Replacing interface residues in an antibody Fv against a Streptomyces PqqD family protein

Our target is a PqqD family protein from Streptomyces. The site we are looking at spans several strands, their neighbouring loops and part of a helix.

Here is the target: MPDLHPASTVHATITERGGMLLDVRGRGRWYALTGSGALWWRHLAKGATADEAADAVAAHFGSDPERVRADMRNLARELQDRRLLHVYSRGRWHR

And here is the starting Fv: VH: QVQLLESGAVLARPGTSVKISCKASGFNITDSTLHWVKQRPGQGLEWIGGNVLMIDMTMYDPKFQGRVTITADTSTSTVFMELSSLRSEDTAVYYCARAKQRTLDYWGQGTLVTVSS VL: DIQMTQSPSSLSASVGDRVTITCKASQDILNSLSWYQQKPEKAPKSLIYYADRLEDGVPSRFSGSGSGTDYTLTISSLQPEDFATYYCLQIDSLPLTFGGGTKVEIK

HC and LC mark the antibody's heavy and light chains, and residues with neither label belong to the target. Numbering is sequential along each chain. Every structure and every change in binding here is predicted, not measured.

At the outset, the second HC loop lies against Thr13, Thr15 and Met20, while the LC loops meet Arg27, Arg29 and Arg82. Both chains reach Trp30. Each mutant is built on, and compared with, the best design so far, which we call the template.

1. The binder bearing HC Met57→Ile is predicted to engage the target about as tightly as the template does. In the second HC loop, methionine touches Thr13 and Met20, whereas the shorter isoleucine reaches only Thr13. That lost contact seems to cost little, and we keep the template.

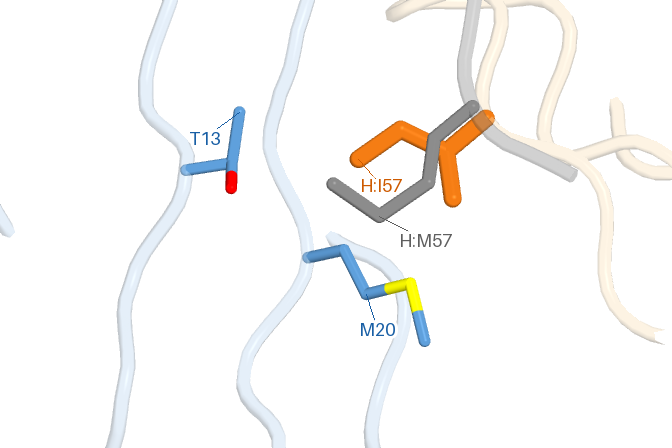
HC Met57→Ile beside Thr13 and Met20, with the old side chain gray, the new one orange and the target's residues blue. Each close-up shows one of several predicted models, with close polar atoms joined by dashes; only those that persist from model to model count as bonds in the text.

2. As far as predicted binding goes, HC Thr30→Gln with HC Ile55→His is detrimental. The threonine, in the first loop, hydrogen-bonds to Arg17, and the isoleucine, in the second, lies across Thr13, Thr15, Gly18, Gly19 and Met20. A polar ring may suit that surface poorly, but the mutant cannot be placed reliably, and either replacement could be responsible.

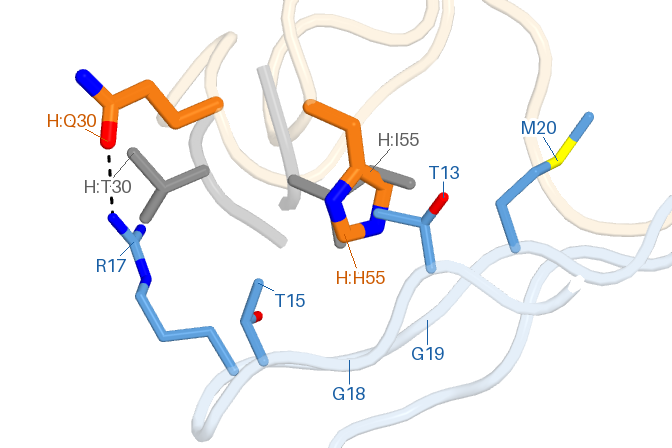
HC Thr30→Gln and HC Ile55→His with Thr13, Thr15 and Arg17 through Met20.

3. The computed outcome of HC Thr30→Ala is a complex of about unchanged stability. Alanine gives up the hydrogen bond and only grazes Arg17. Meanwhile, HC Asp31 gains a salt bridge to that arginine, and HC Met54 a backbone hydrogen bond to Thr15. These may offset the loss. The template stays.

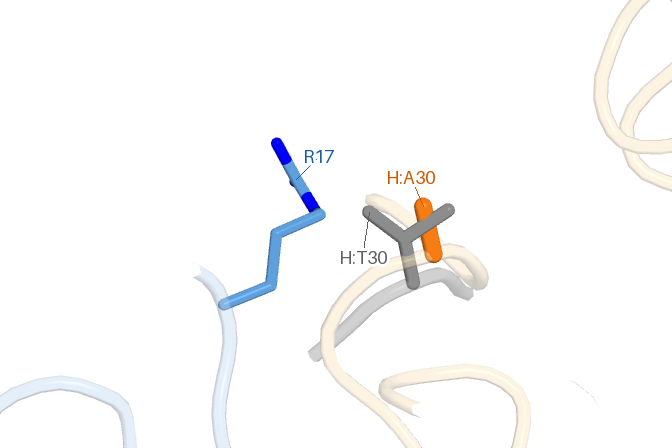
HC Thr30→Ala next to Arg17.

4. The model says HC Met57→Ile with HC Arg102→Asn weakens the interface. In the template, the methionine touches Thr13 and Met20, and the arginine, in the third HC loop, rests against Tyr31. We have no dependable structure of the mutant. Since the isoleucine was neutral alone, suspicion falls on the asparagine.

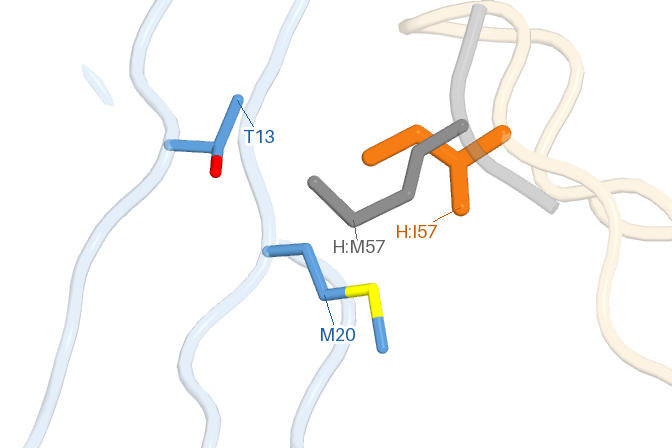
HC Met57→Ile with Thr13 and Met20.

5. With LC Ser93→Glu and LC Leu96→Ile installed, we expect an inferior binder. Both sit in the third LC loop, where serine meets Arg27 and leucine meets Trp30. An acid near arginine sounds attractive, but glutamate needs more room, and isoleucine branches differently from leucine. Either might spoil the fit, though the new contacts are uncertain.

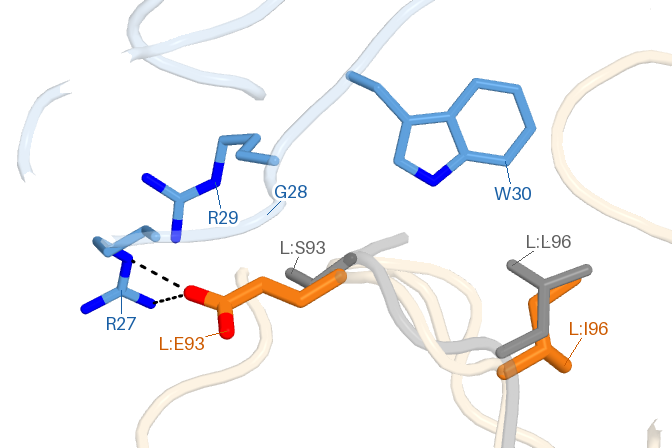
LC Ser93→Glu and LC Leu96→Ile along Arg27 through Trp30.

6. The binder bearing LC Asp28→Ser is modelled as holding the target about as tightly as the template. This residue in the first LC loop makes backbone hydrogen bonds to Arg27 and Arg29, and serine keeps both, so the charge appears dispensable. HC Met54 also picks up Gly18, but the replacement is not carried forward.

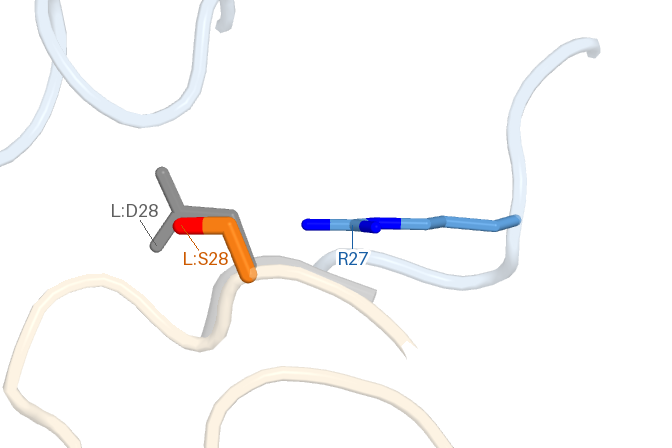
LC Asp28→Ser near Arg27.

7. For predicted binding, LC Asp28→Val with LC Tyr50→Thr is neutral. Valine preserves the same backbone bonds, again suggesting that this side chain matters little. The tyrosine, in the second LC loop, only brushes Glu78 and Arg82, and threonine makes no lasting contact, so there was probably little to lose. We adopt neither.

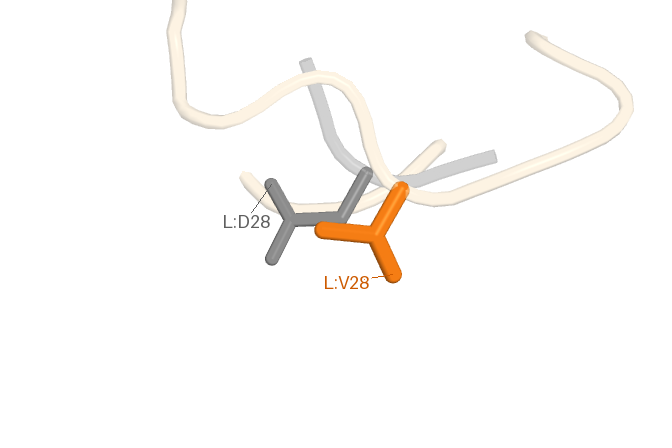
LC Asp28→Val, with no target residue near enough to draw.

8. The predicted outcome of HC Arg102→Asn alone is a destabilized complex. The arginine sits close to Arg82, so you might think removing its charge would help. But it also lies against Tyr31, which the short asparagine may fail to reach. That remains an inference, because the mutant's placement is unresolved.

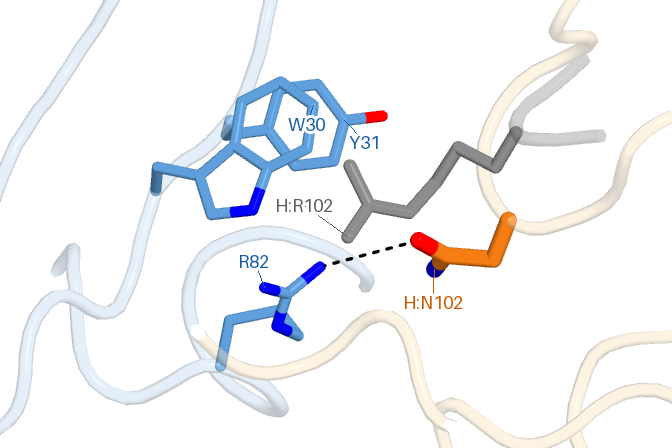
HC Arg102→Asn with Trp30, Tyr31 and Arg82.

9. The model says HC Thr33→Ile with HC Ile55→Val strengthens the interface. In the first HC loop, a threonine without a stable contact becomes an isoleucine touching Trp30, a natural match of hydrocarbon and aromatic ring. The smaller valine keeps Thr13, Thr15 and Gly19 but releases Gly18 and Met20. HC Val52 now reaches Met20, and HC Met54 gains contact with Arg17 and a backbone hydrogen bond to Thr15, although LC Asp92 loses its packing against Arg29. Better coverage of the tryptophan and a resettled second loop could both contribute. This mutant becomes the template.

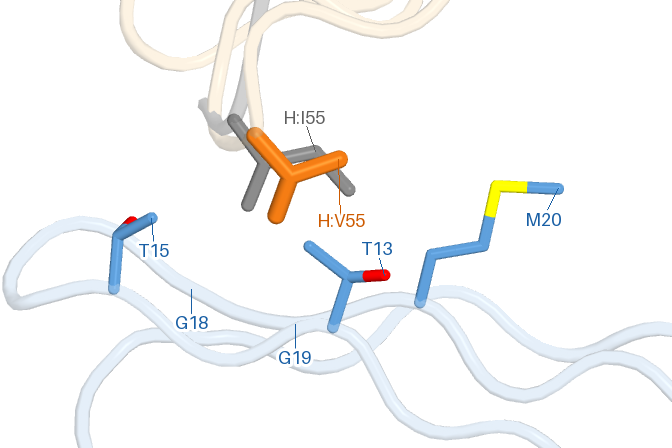
HC Ile55→Val against Thr13, Thr15, Gly18, Gly19 and Met20.

10. With HC Val52→Ile and LC Leu94→Ser in place, the binder is predicted to be inferior. Isoleucine still touches Met20. Serine keeps the main-chain bond to Gly28 but loses leucine's contact with Trp30, and the backbone bond from LC Ile91 to Trp30 goes too. HC Thr30 gains one to Arg17. A looser hold on the tryptophan is a plausible cause, though neither replacement is tested alone.

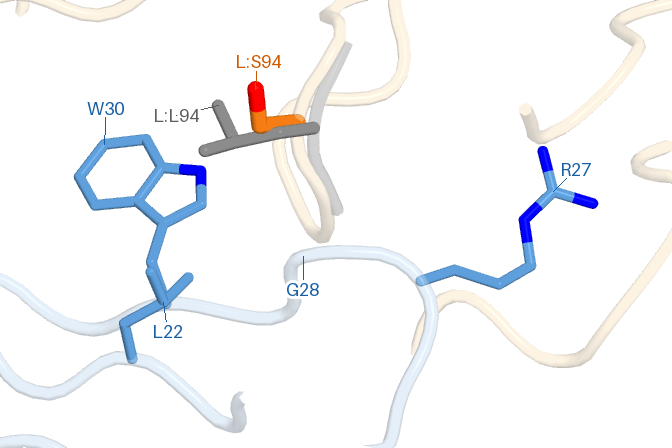
LC Leu94→Ser among Leu22, Arg27, Gly28 and Trp30.

11. The binder bearing LC Ser32→Gly and LC Ile91→Val is expected to engage the target less tightly than the template. Glycine, in the first LC loop, has no hydroxyl and loses serine's hydrogen bond to Arg82. Valine retains the backbone bond to Trp30. Elsewhere, HC Met59 slips off Trp30 while LC Asp92 regains packing against Arg29, and the losses apparently outweigh the gain.

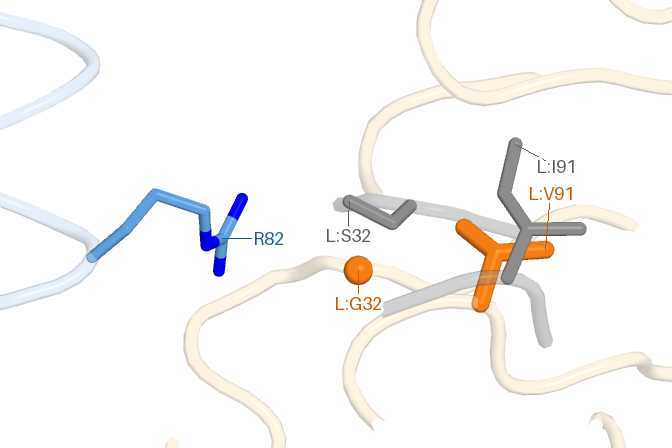
LC Ser32→Gly and LC Ile91→Val with Arg82.

12. As far as modelled binding goes, HC Ile33→Tyr with HC Val55→His is severely detrimental. Rings replace the aliphatic side chains that touch Trp30 and the patch of Thr13, Thr15 and Gly19. Crowding is a reasonable guess, but no trustworthy structure emerges. Histidine at HC 55 has now appeared in two poorer mutants, each time with a second replacement.

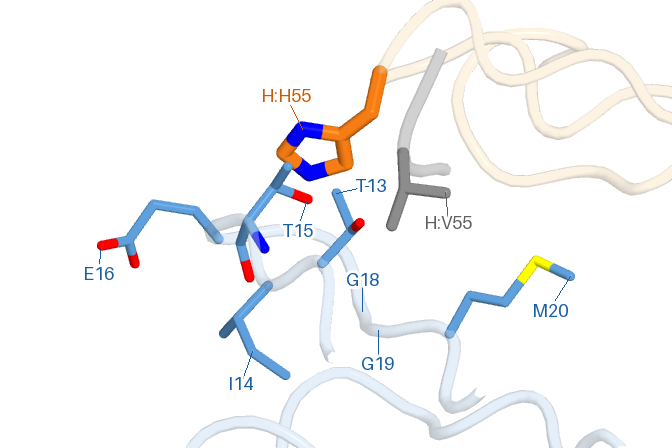
HC Val55→His, laid onto the template's pose, near Thr13 through Glu16 and Gly18 through Met20.

13. The computed outcome of HC Val55→Ile with LC Leu30→Phe is a greatly destabilized complex. Isoleucine regains Met20, but HC Val52 loses it, and HC Met54 leaves Arg17. In the first LC loop, leucine touches Asp81 and Arg82 and makes a backbone bond to the latter, whereas phenylalanine meets Arg29 and Arg83 instead. Extra bulk may disturb both places.

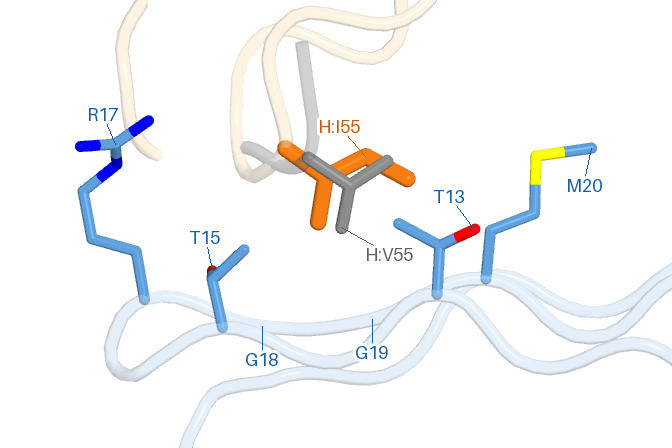
HC Val55→Ile with Thr13, Thr15 and Arg17 through Met20.

14. The model says LC Ser32→Ile with LC Ser93→Asp weakens the interface sharply. Isoleucine cannot supply serine's hydrogen bond to Arg82, and aspartate brings charge where a small neutral residue lay against Arg27. The new arrangement is unclear, so we cannot apportion the damage, but a second mutant with an acid at LC 93 fares poorly.

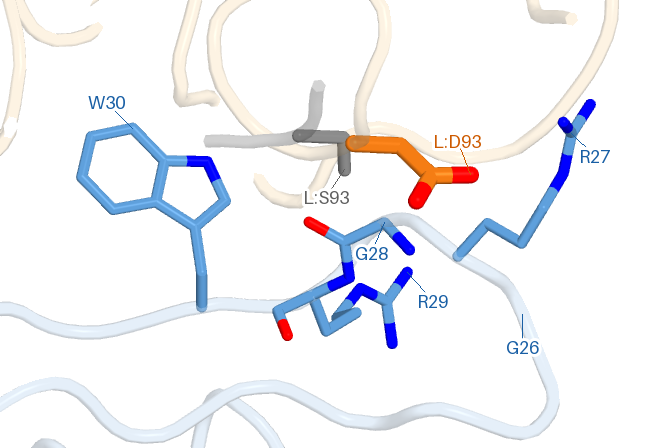
LC Ser93→Asp beside Gly26 through Trp30.

15. With HC Asp31→Asn and LC Asp92→Ser installed, we predict a far inferior binder. The HC aspartate only skims Arg17, while the LC aspartate forms a salt bridge with Arg29. Removing two acids facing this arginine-rich site probably costs electrostatic attraction, although we lack a reliable structure to check that.

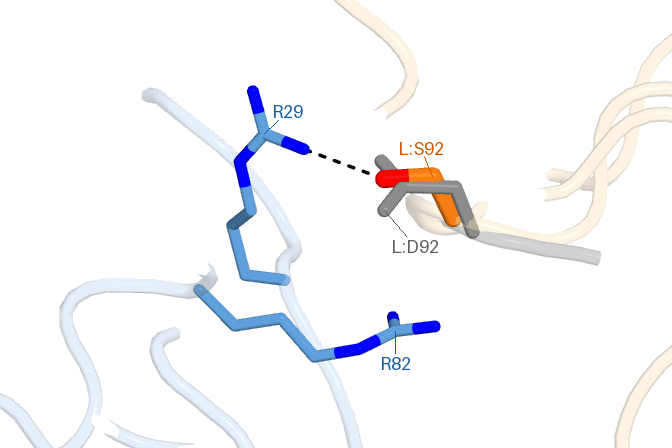
LC Asp92→Ser with Arg29 and Arg82.

16. The binder bearing HC Thr30→Ala and HC Met57→Ile is predicted to engage the target more tightly than the template. Alanine loses the hydrogen bond to Arg17 but stays against it, and isoleucine this time keeps both Thr13 and Met20. LC Asp92 adds a main-chain bond with Trp30. The local contacts hardly explain the gain. Each replacement was neutral in the starting design, so their pairing or their altered surroundings may matter. Both enter the template.

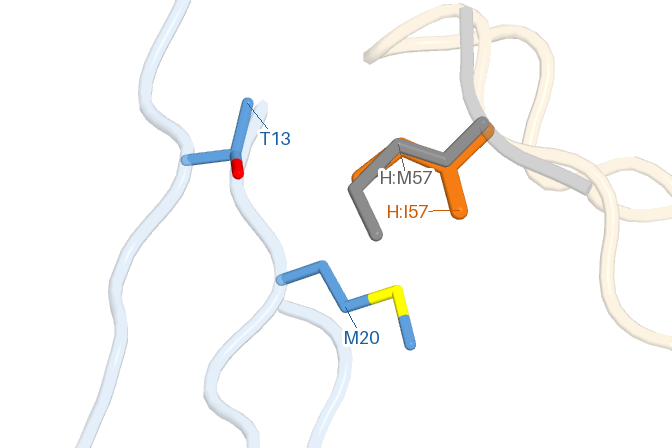
HC Met57→Ile against Thr13 and Met20.

17. For predicted binding, HC Val55→Ile alone is detrimental. Isoleucine adds Met20 to valine's contacts, but HC Val52 and HC Ile57 both lose that methionine, and HC Met54 loses Gly18. One extra carbon seems to win a contact at its neighbours' expense, so valine stays.

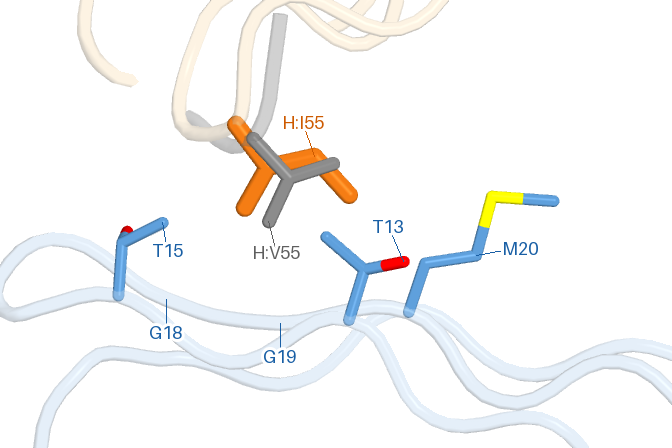
HC Val55→Ile beside Thr13, Thr15, Gly18, Gly19 and Met20.

18. The modelled outcome of HC Ala99→Asp is a more stable complex. Alanine, in the third HC loop, has no persistent target contact, and aspartate only just reaches Trp30, so direct contacts do not explain the result. Added negative charge might suit the basic site, or help shape the loop. We carry it forward.

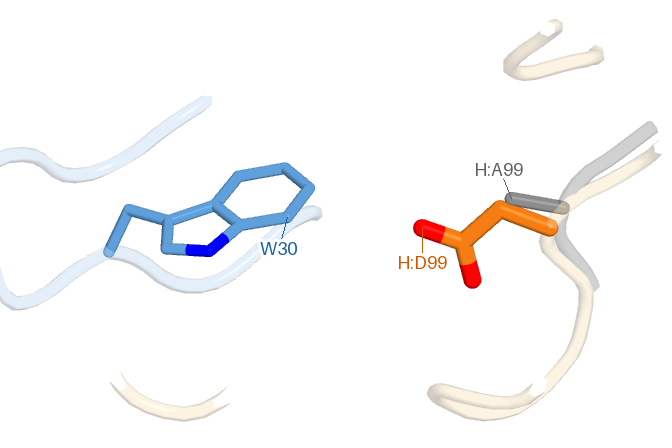
HC Ala99→Asp near Trp30.

That mutant is our best design, and it is predicted to bind far better than the starting Fv. It carries HC Thr30→Ala, HC Thr33→Ile, HC Ile55→Val, HC Met57→Ile and HC Ala99→Asp, with the LC unchanged.

Here is its sequence: VH: QVQLLESGAVLARPGTSVKISCKASGFNIADSILHWVKQRPGQGLEWIGGNVLMVDITMYDPKFQGRVTITADTSTSTVFMELSSLRSEDTAVYYCARDKQRTLDYWGQGTLVTVSS VL: DIQMTQSPSSLSASVGDRVTITCKASQDILNSLSWYQQKPEKAPKSLIYYADRLEDGVPSRFSGSGSGTDYTLTISSLQPEDFATYYCLQIDSLPLTFGGGTKVEIK

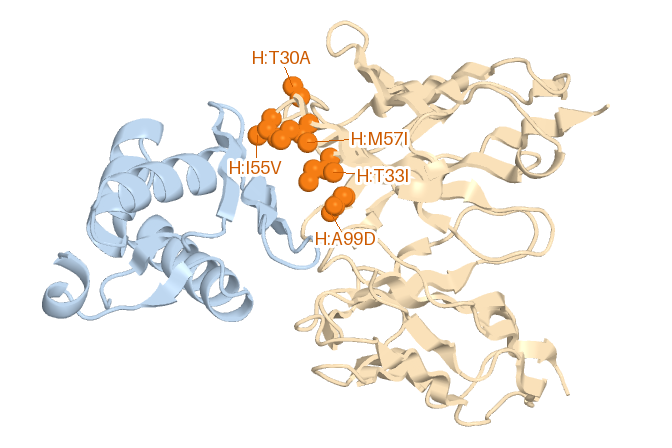
The whole final complex, with the target pale blue, the binder pale orange and side chains that differ from the start as orange spheres.

So what does this target want? The predictions favor hydrophobic side chains around Trp30, supplied by HC Ile33, HC Met59, LC Ile91, LC Leu94 and LC Leu96, together with backbone bonds from the third LC loop. Across Thr13, Thr15 and Met20, they favor compact aliphatic residues that leave each other room: HC Val52, HC Val55 and HC Ile57.

Around the arginines, they favor well-placed polar partners: LC Asp92 for Arg29, HC Asp31 for Arg17 and LC Ser32 for Arg82. They also prefer aspartate to alanine at HC 99, and keep HC Arg102 against Tyr31 despite the nearby positive charge. Alanine suffices at HC 30, and LC 28 is tolerant.

They argue against enlarging HC Val55 or shortening HC Arg102 to asparagine. More tentatively, since the evidence comes from paired replacements, they discourage aromatic rings at HC 33 and LC 30, acids at LC 93, and giving up LC Ser32, LC Asp92 or LC Leu94.